# Mutating a minibinder against NrdI

The target is the protein NrdI: MLIAYDSKTGNVKRFINKLKLPAVQIEEQMTIEEPYVLITYTTGFGQIPERVSSFLKKNAQNLVGVAASGNRNWGEKFAKSADLIADHYNVPVISKFELSGTFGDVERFKQEVSRVAAY

The starting binder is a 94-residue minibinder: SLRELRRKVRELLKENEEFVEKLSPGAREEMYRLIEEFENKIEYIPEEDFNRYINRMLARLKKIPAPFFSEEDIIRFLDKLQDIFDIEFEKQLQ

Predicted starting complex, target first:
Amino acid sequence: MLIAYDSKTGNVKRFINKLKLPAVQIEEQMTIEEPYVLITYTTGFGQIPERVSSFLKKNAQNLVGVAASGNRNWGEKFAKSADLIADHYNVPVISKFELSGTFGDVERFKQEVSRVAAY
Amino acid sequence: SLRELRRKVRELLKENEEFVEKLSPGAREEMYRLIEEFENKIEYIPEEDFNRYINRMLARLKKIPAPFFSEEDIIRFLDKLQDIFDIEFEKQLQ
């Protein structure tokens, strides 16, 4: 399963490095022609990053799931970008994790991705 | 570097001076103390502990009384502060 991601401050990148799965950082003009899971960060008051939003407008067809990094200090806005994307594109939320994630977050993500890939 | 980190924090505080100036003197002093404490320890925090340390600082900062600001305003400020520290820590890792 291909992982597409964006990272603002390195947190998502560090999570990606722990996964050891095929991954590509999104680019504005990129087109993905195979099933993929998106991992994003959350901006401001729980919002989808603009670059991620633009990417998804062009790449919704192959999106099969979404995960997000956030911060539990933000309460109900914790990793809210994943919920917004999932609702808009009708895909499952694979996982939410804090900052760069824990080893347990990585293991749970791998389990959920395997489930989506079998589907 | 630590010098660049402190410069970026000062720039954020200046860009948000309306927020800073409307805090009580005690609240403002506590904010500066928490930020400085984290600046002084960031290069000594092991990678496996960073998330715990930064979240603790942010939780303490969020508890500082800011009666003239919405939760949204406070979170937007703290999110920018988190970004500065995350970027500095990433640079320290390589």
């Amino acid at each position: 399963m291909l992982i597409a991601y964006d990272s603002k401050t390195g947190n998502v990148k560090r999570f990606i490095n722990k996964l050891k799965l095929p991954a590509v950082q999104i680019e504005e003009q990129m087109t993905i022609e195979e099933p993929y899971v998106l991992i994003t960060y959350t901006t401001g008051f729980g919002q989808i990053p603009e670059r991620v939003s633009s990417f998804l407008k062009k790449n919704a067809q192959n999106l099969v799931g979404v995960a997000a990094s956030g911060n539990r200090n933000w309460g109900e806005k914790f990793a809210k970008s994943a919920d917004l994307i999932a609702d808009h594109y009708n895909v499952p939320v694979i996982s939410k994790f804090e900052l760069s994630g824990t080893f347990g977050d990585v293991e749970r993500f791998k389990q959920e991705v395997s489930r989506v890939a079998a589907y | 570097s630590l010098r660049e980190l402190r410069r970026k924090v000062r720039e954020l505080l200046k860009e948000n001076e309306e927020f800073v100036e409307k805090l009580s003197p005690g609240a403002r002093e506590e904010m500066y103390r928490l930020i400085e404490e984290f600046e002084n320890k960031i290069e000594y925090i092991p990678e496996e502990d960073f998330n715990r340390y930064i979240n603790r600082m942010l939780a303490r900062l969020k508890k500082i009384p800011a009666p003239f600001f919405s939760e949204e305003d406070i979170i937007r400020f703290l999110d920018k502060l988190q970004d500065i520290f995350d970027i500095e820590f990433e640079k320290q890792l390589q």

The binder meets the target through helices 4 and 5. Helix 4 faces target N71, N73, E98, L99 and S100. Helix 5 runs from the aromatic target residues F45 and W74 to the stretch from K8 to R14.

Every structure and binding outcome here is a computational prediction, not a measurement. Each mutant is compared with the parent sequence, the best design so far. Mutated positions always belong to the binder.

## D to V at position 79, L to Q at position 93

Predicted binding is essentially unchanged, so the parent sequence stays. On helix 5, D79 only grazes target G44 and W74, whereas valine rests against W74. Glutamine gives up the contact of L93 with target R14. Either both effects are small or they cancel.

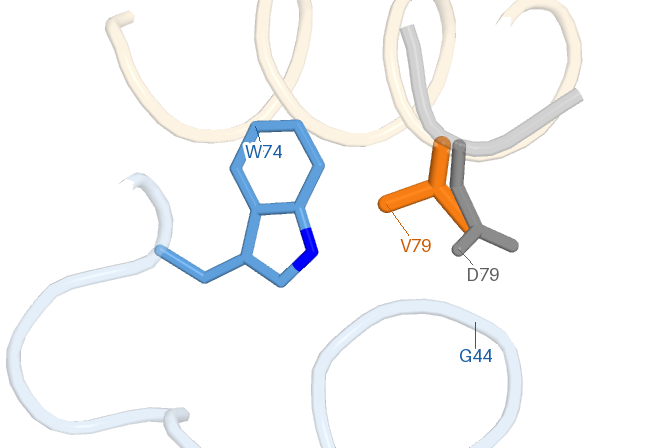
D to V at position 79 beside target G44 and W74, with the old side chain gray, the new one orange and target residues blue. The close-ups each come from a single predicted structure, whose polar contacts are dashed; some don't hold up in repeat predictions, and the text doesn't count them.

## L to E at position 58

This mutation reduces predicted binding and is dropped. L58, on helix 4, lightly touches target N71, N73 and W74, and the mutant has no reliable placement. Burying a charge beside the tryptophan ring is probably costly.

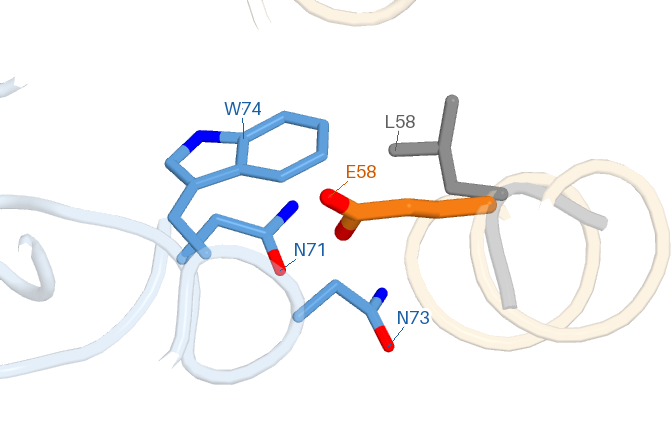
L to E at position 58, overlaid on the parent's pose, with target N71, N73 and W74.

## I to R at position 75, D to E at position 79

Predicted binding is reduced, and the parent stays. I75 lies against target F45 and W74, while D79 hardly reaches the target. The mutant's pose is uncertain. Arginine plausibly suits the aromatic patch less well than isoleucine, though the longer acid may contribute.

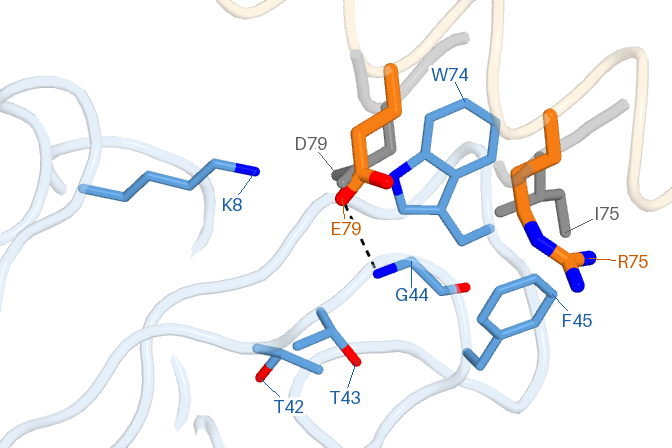
I to R at position 75 and D to E at position 79, near target G44, F45 and W74.

## N to R at position 55

Predicted binding improves, making this the parent sequence. On helix 4, N55 hydrogen-bonds to target N71 and E98. Arginine trades those bonds for a salt bridge to E98, lies along E98 and L99, and keeps the backbone hydrogen bond to target N73. Its reach and positive charge seem well matched here. Binder I75 also gains contact with target G44.

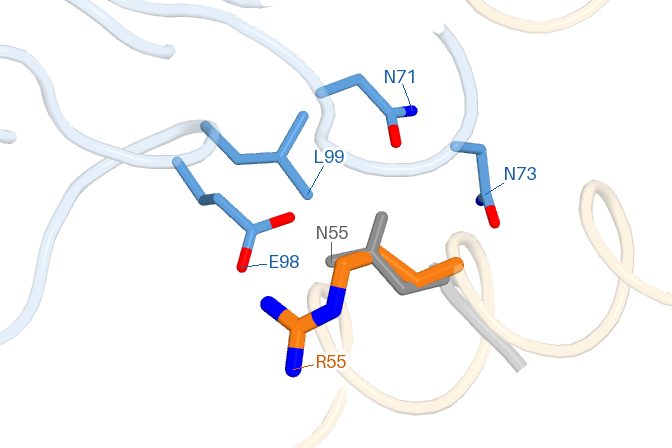
N to R at position 55, with target N71, N73, E98 and L99.

## L to M at position 78, D to G at position 86

The pair sharply reduces predicted binding and is discarded. In the parent, L78 leans on target W74, while D86 sits against target T9 and hydrogen-bonds to N11. No dependable pose emerges for the mutant. Glycine cannot make that side-chain bond and may loosen helix 5, but methionine's share is unknown.

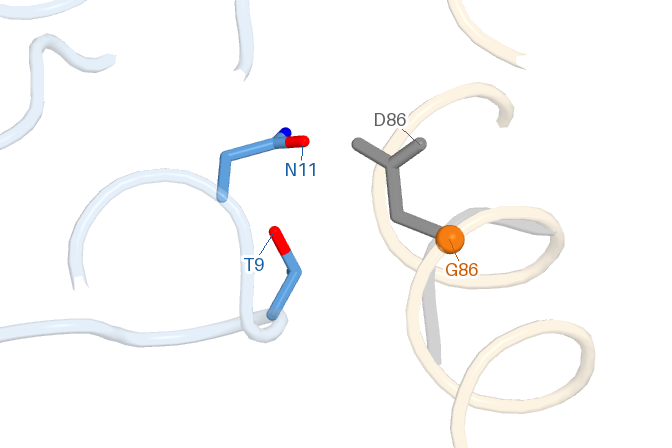
D to G at position 86, overlaid on the parent's pose, with target T9 and N11.

## N to Y at position 51, I to M at position 75

Predicted binding is greatly reduced, so neither mutation is kept. N51, on helix 4, touches target L99 and hydrogen-bonds to S100, and I75 contacts target G44 and W74. The mutant cannot be placed with confidence. Tyrosine may crowd the S100 loop, or flexible methionine may fit less snugly.

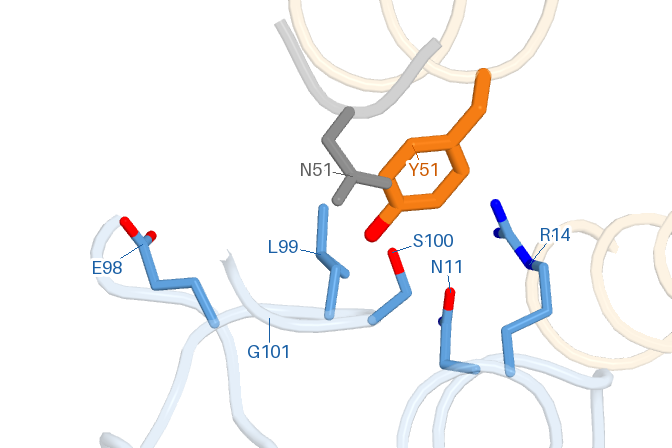
N to Y at position 51, overlaid on the parent's pose, with target L99 and S100.

## D to L at position 86

Alone, this mutation causes a large reduction in predicted binding, and the parent stands. The mutant has no reliable pose. Leucine is close to aspartate in shape but cannot hydrogen-bond to target N11, suggesting that this site needs the polar group.

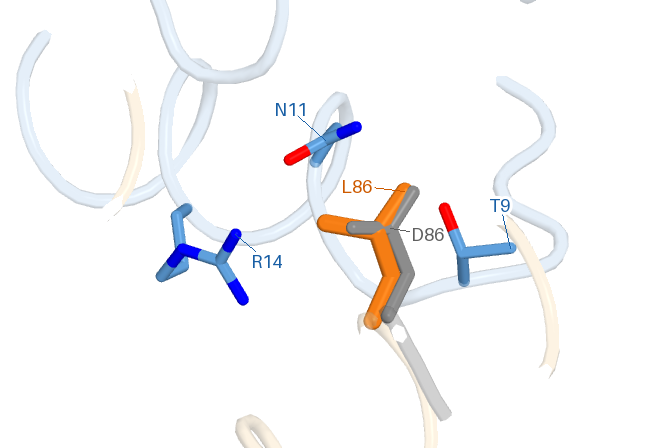
D to L at position 86, with target T9, N11 and R14.

## D to N at position 79, I to Y at position 87

Predicted binding is strongly reduced, and the mutant is set aside. In the current parent, D79 hydrogen-bonds to the backbone of target G44, and I87 rests on target T9. With the new pose uncertain, the lost charge and the added bulk are both possible causes.

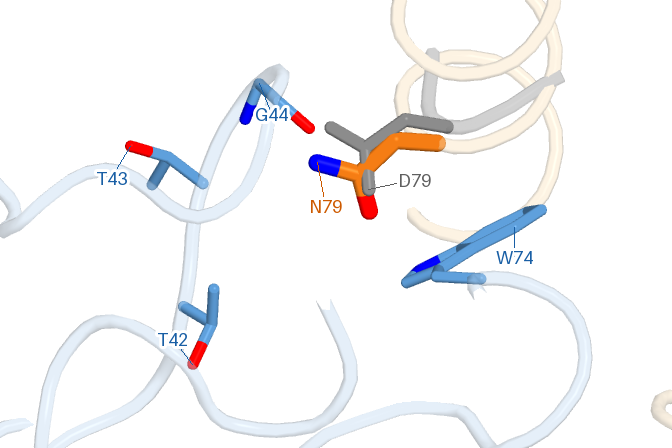
D to N at position 79, with target T43, G44 and W74.

## R to F at position 55, R to I at position 76

These mutations reduce predicted binding and are not retained. Phenylalanine cannot reproduce the salt bridge from R55 to target E98, and isoleucine shortens the side chain that lies on target F45. Either could matter, and the mutant's placement is too doubtful to say more.

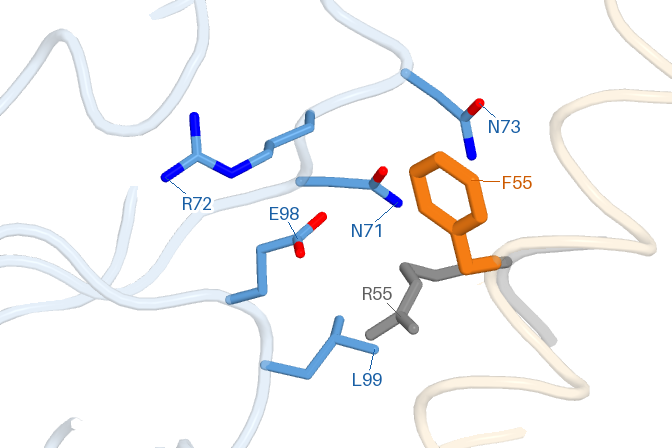
R to F at position 55, with target N73, E98 and L99.

## N to D at position 51, D to S at position 79

Predicted binding is improved, and both mutations enter the parent sequence. D51 keeps the contacts of asparagine with target L99 and S100, adding a hydrogen bond to the S100 backbone and a salt bridge to target R14. S79 touches target W74 instead of bonding to G44. Binder R55, I75 and D83 lose some packing. The new charge pair is an attractive explanation, but neither mutation is tested alone.

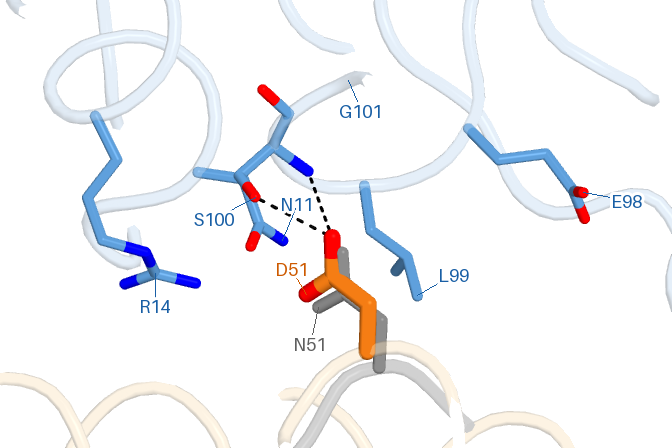
N to D at position 51, with target R14, L99 and S100.

## E to Y at position 90

Tyrosine improves predicted binding and is carried forward. E90, late in helix 5, touches target G10 and forms a salt bridge with R14. Y90 spreads across target G10, K13 and R14, whose long basic side chains offer a good surface for an aromatic ring. Meanwhile, binder E47 picks up a salt bridge to R14.

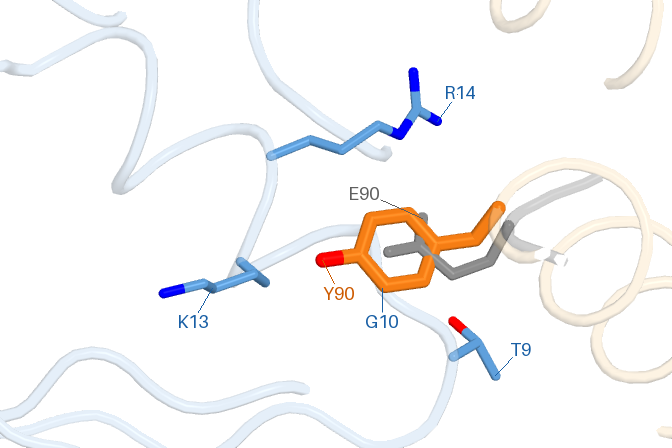
E to Y at position 90, with target G10, K13 and R14.

## L to M at position 58, D to E at position 73

Predicted binding improves, and this mutant becomes the parent. Methionine lies against target W74, as leucine does in the parent, and binder I54 gains contact with target L99. Neither acid at binder position 73 engages the target steadily. A subtle repacking of helix 4 is possible, but the contacts do not settle the cause.

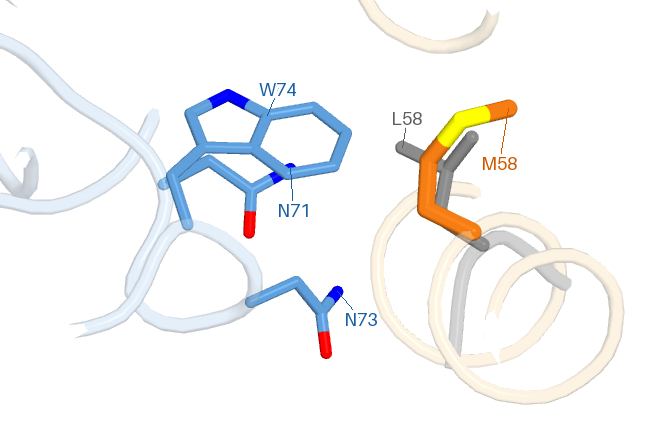
L to M at position 58, with target N71, N73 and W74.

## I to E at position 75, L to A at position 93

A steep reduction in predicted binding leaves the parent in place. I75 sits on target W74, whereas L93 only brushes target R14. The mutant finds no convincing pose. A charge against the aromatic ring is the likelier cause, although the two mutations are not separated.

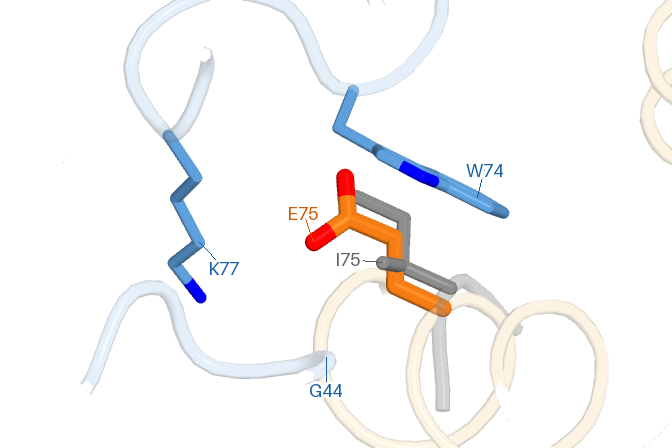
I to E at position 75, with target G44, W74 and K77.

## Y to D at position 90

Predicted binding is reduced, so tyrosine stays. Aspartate still touches target G10 and forms salt bridges with K13 and R14, but the ring's packing is gone and binder D51 loses its own bridge to R14. As with glutamate, charge pairing here appears to be worth less than aromatic coverage.

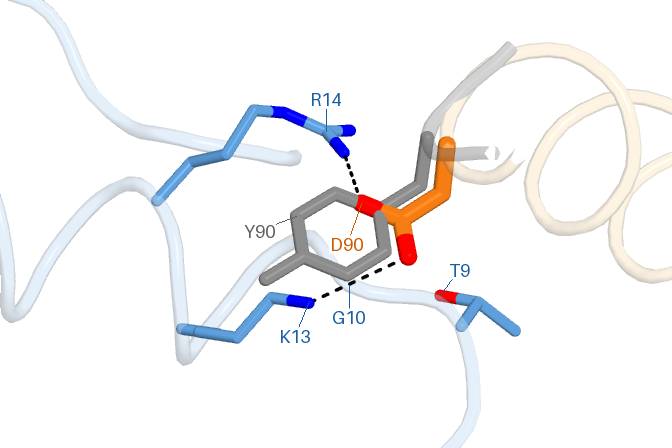
Y to D at position 90, with target G10, K13 and R14.

## A to G at position 59, P to V at position 65

This pair improves predicted binding and joins the parent sequence. Both positions lie in helix 4. Residue 59 just skims target N73 before and after, and residue 65 makes no lasting contact. Binder I75 newly reaches target K77. Direct contacts explain little, though replacing proline could let the helix settle differently.

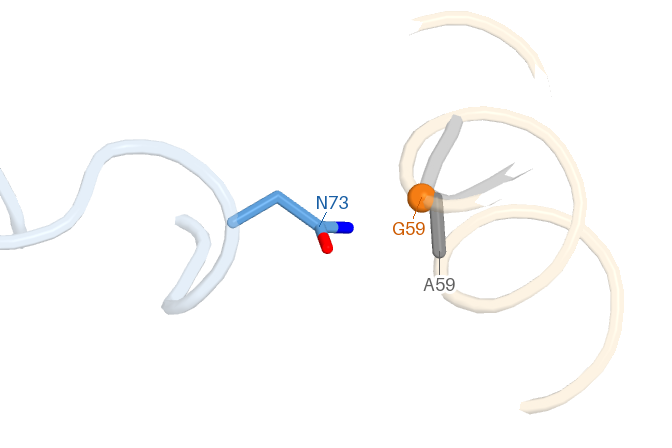
A to G at position 59, with target N73.

## E to Q at position 71, I to V at position 75

Predicted binding is reduced, and the parent is retained. Binder residue 71 stays marginal to the interface. Valine keeps target F45 and W74 and touches G44, but loses K77. Binder E47 gains packing on target R14, while I54 and M58 lose their contacts with target L99 and W74. The shorter side chain may shift how the helices sit, though glutamine could contribute.

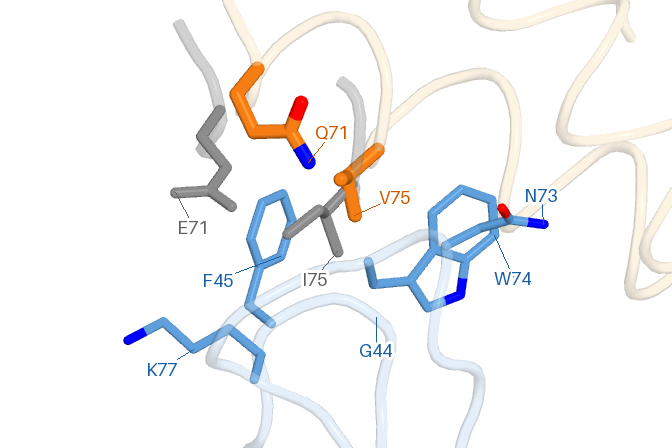
I to V at position 75 and E to Q at position 71, with target F45, N73, W74 and K77.

## K to R at position 62, D to Y at position 86

The mutant shows greatly reduced predicted binding and is dropped. R62 preserves lysine's hydrogen bond to the backbone of target N73. Y86 presses on target T9, N11 and L99 but lacks aspartate's hydrogen bond to N11, which binder Y90 now contacts with a hydrogen bond instead. Binder D51, I54 and R76 all lose contacts. The bulky ring probably disturbs the fit.

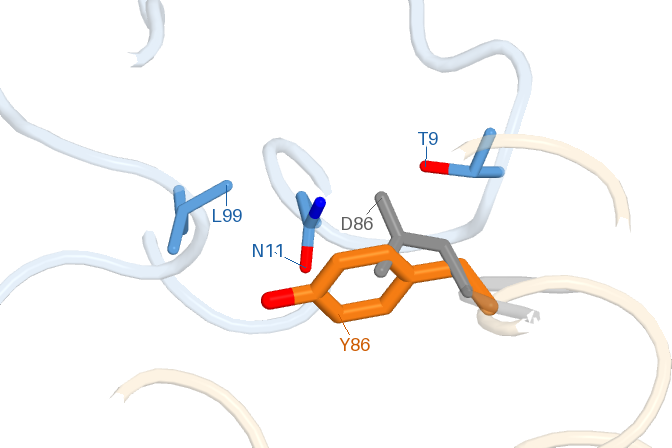
D to Y at position 86, with target T9, N11 and L99.

## S to D at position 79, D to A at position 86

Predicted binding is heavily reduced, and the parent remains. Residue 79 only grazes the target in either form. Alanine still touches target T9 but loses the hydrogen bond to N11. That loss fits the other replacements of D86, although restoring D79 may also cost something.

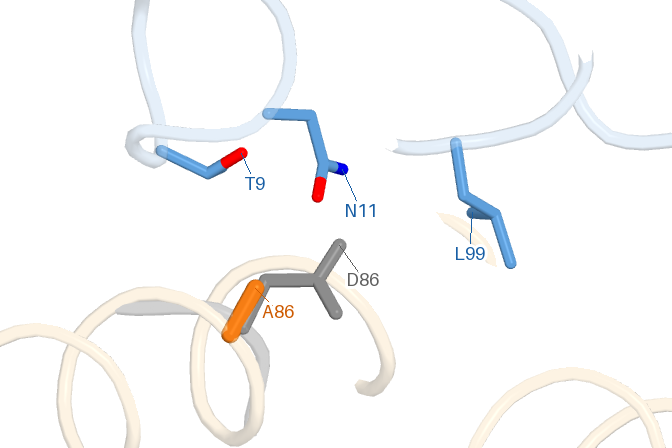
D to A at position 86, with target T9, N11 and L99.

## K to Y at position 62, I to H at position 75

Together these reduce predicted binding substantially, and neither is kept. Y62 exchanges the hydrogen bond to the target N73 backbone for contact with W74. H75 retains target F45 and W74 and bonds to the G44 backbone, but loses K77. Binder M58 and R76 lose their contacts with W74 and F45, so the new rings may displace useful packing.

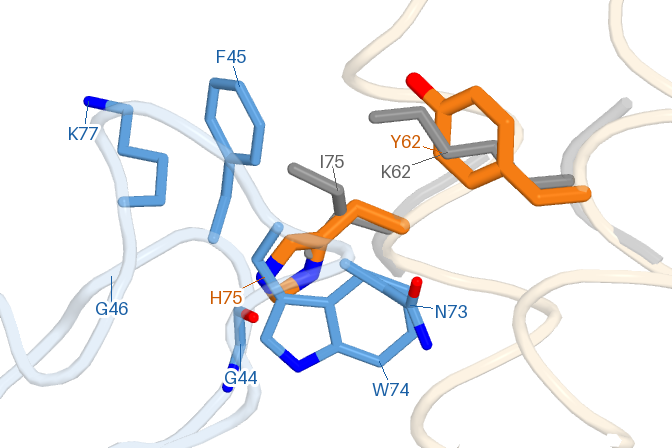
I to H at position 75 and K to Y at position 62, with target G44, F45, N73 and W74.

## What NrdI wants from a binder

The best design carries D51, R55, M58, G59, V65, E73, S79 and Y90. Its predicted binding is greatly improved over the start, and its interface is modelled with confidence.

Its sequence is: SLRELRRKVRELLKENEEFVEKLSPGAREEMYRLIEEFENKIEYIPEEDFDRYIRRMMGRLKKIVAPFFSEEEIIRFLSKLQDIFDIEFYKQLQ

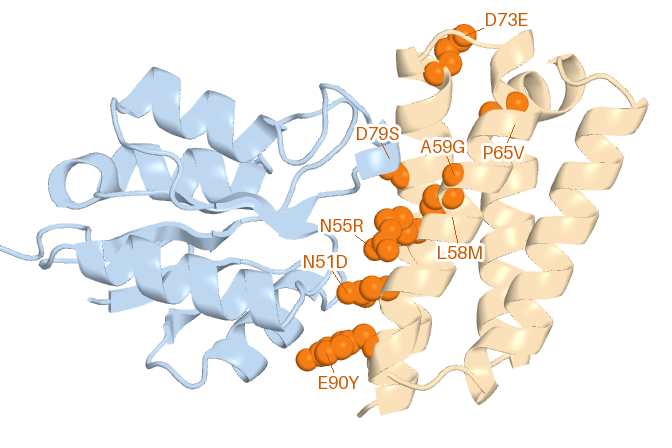
The final complex, with the target pale blue, the binder pale orange and side chains that differ from the start as orange spheres.

On helix 4, the predictions favor complementary charges: arginine at 55 for target E98 and, less certainly, aspartate at 51 for target R14 and S100. Position 58 suits a nonpolar side chain against target W74, and K62 supplies a hydrogen bond to the target N73 backbone.

On helix 5, they favor isoleucine at 75 against target F45 and W74, aspartate at 86 for target N11, and tyrosine at 90 across target G10, K13 and R14. Binder L78, Q82, D83 and I87 complete this face, though none is varied alone.

The predictions argue against an acid at 58 or 90, and against replacing D86 with a nonpolar or bulky residue. Every mutant that replaces I75 also has reduced predicted binding, although each carries a second mutation.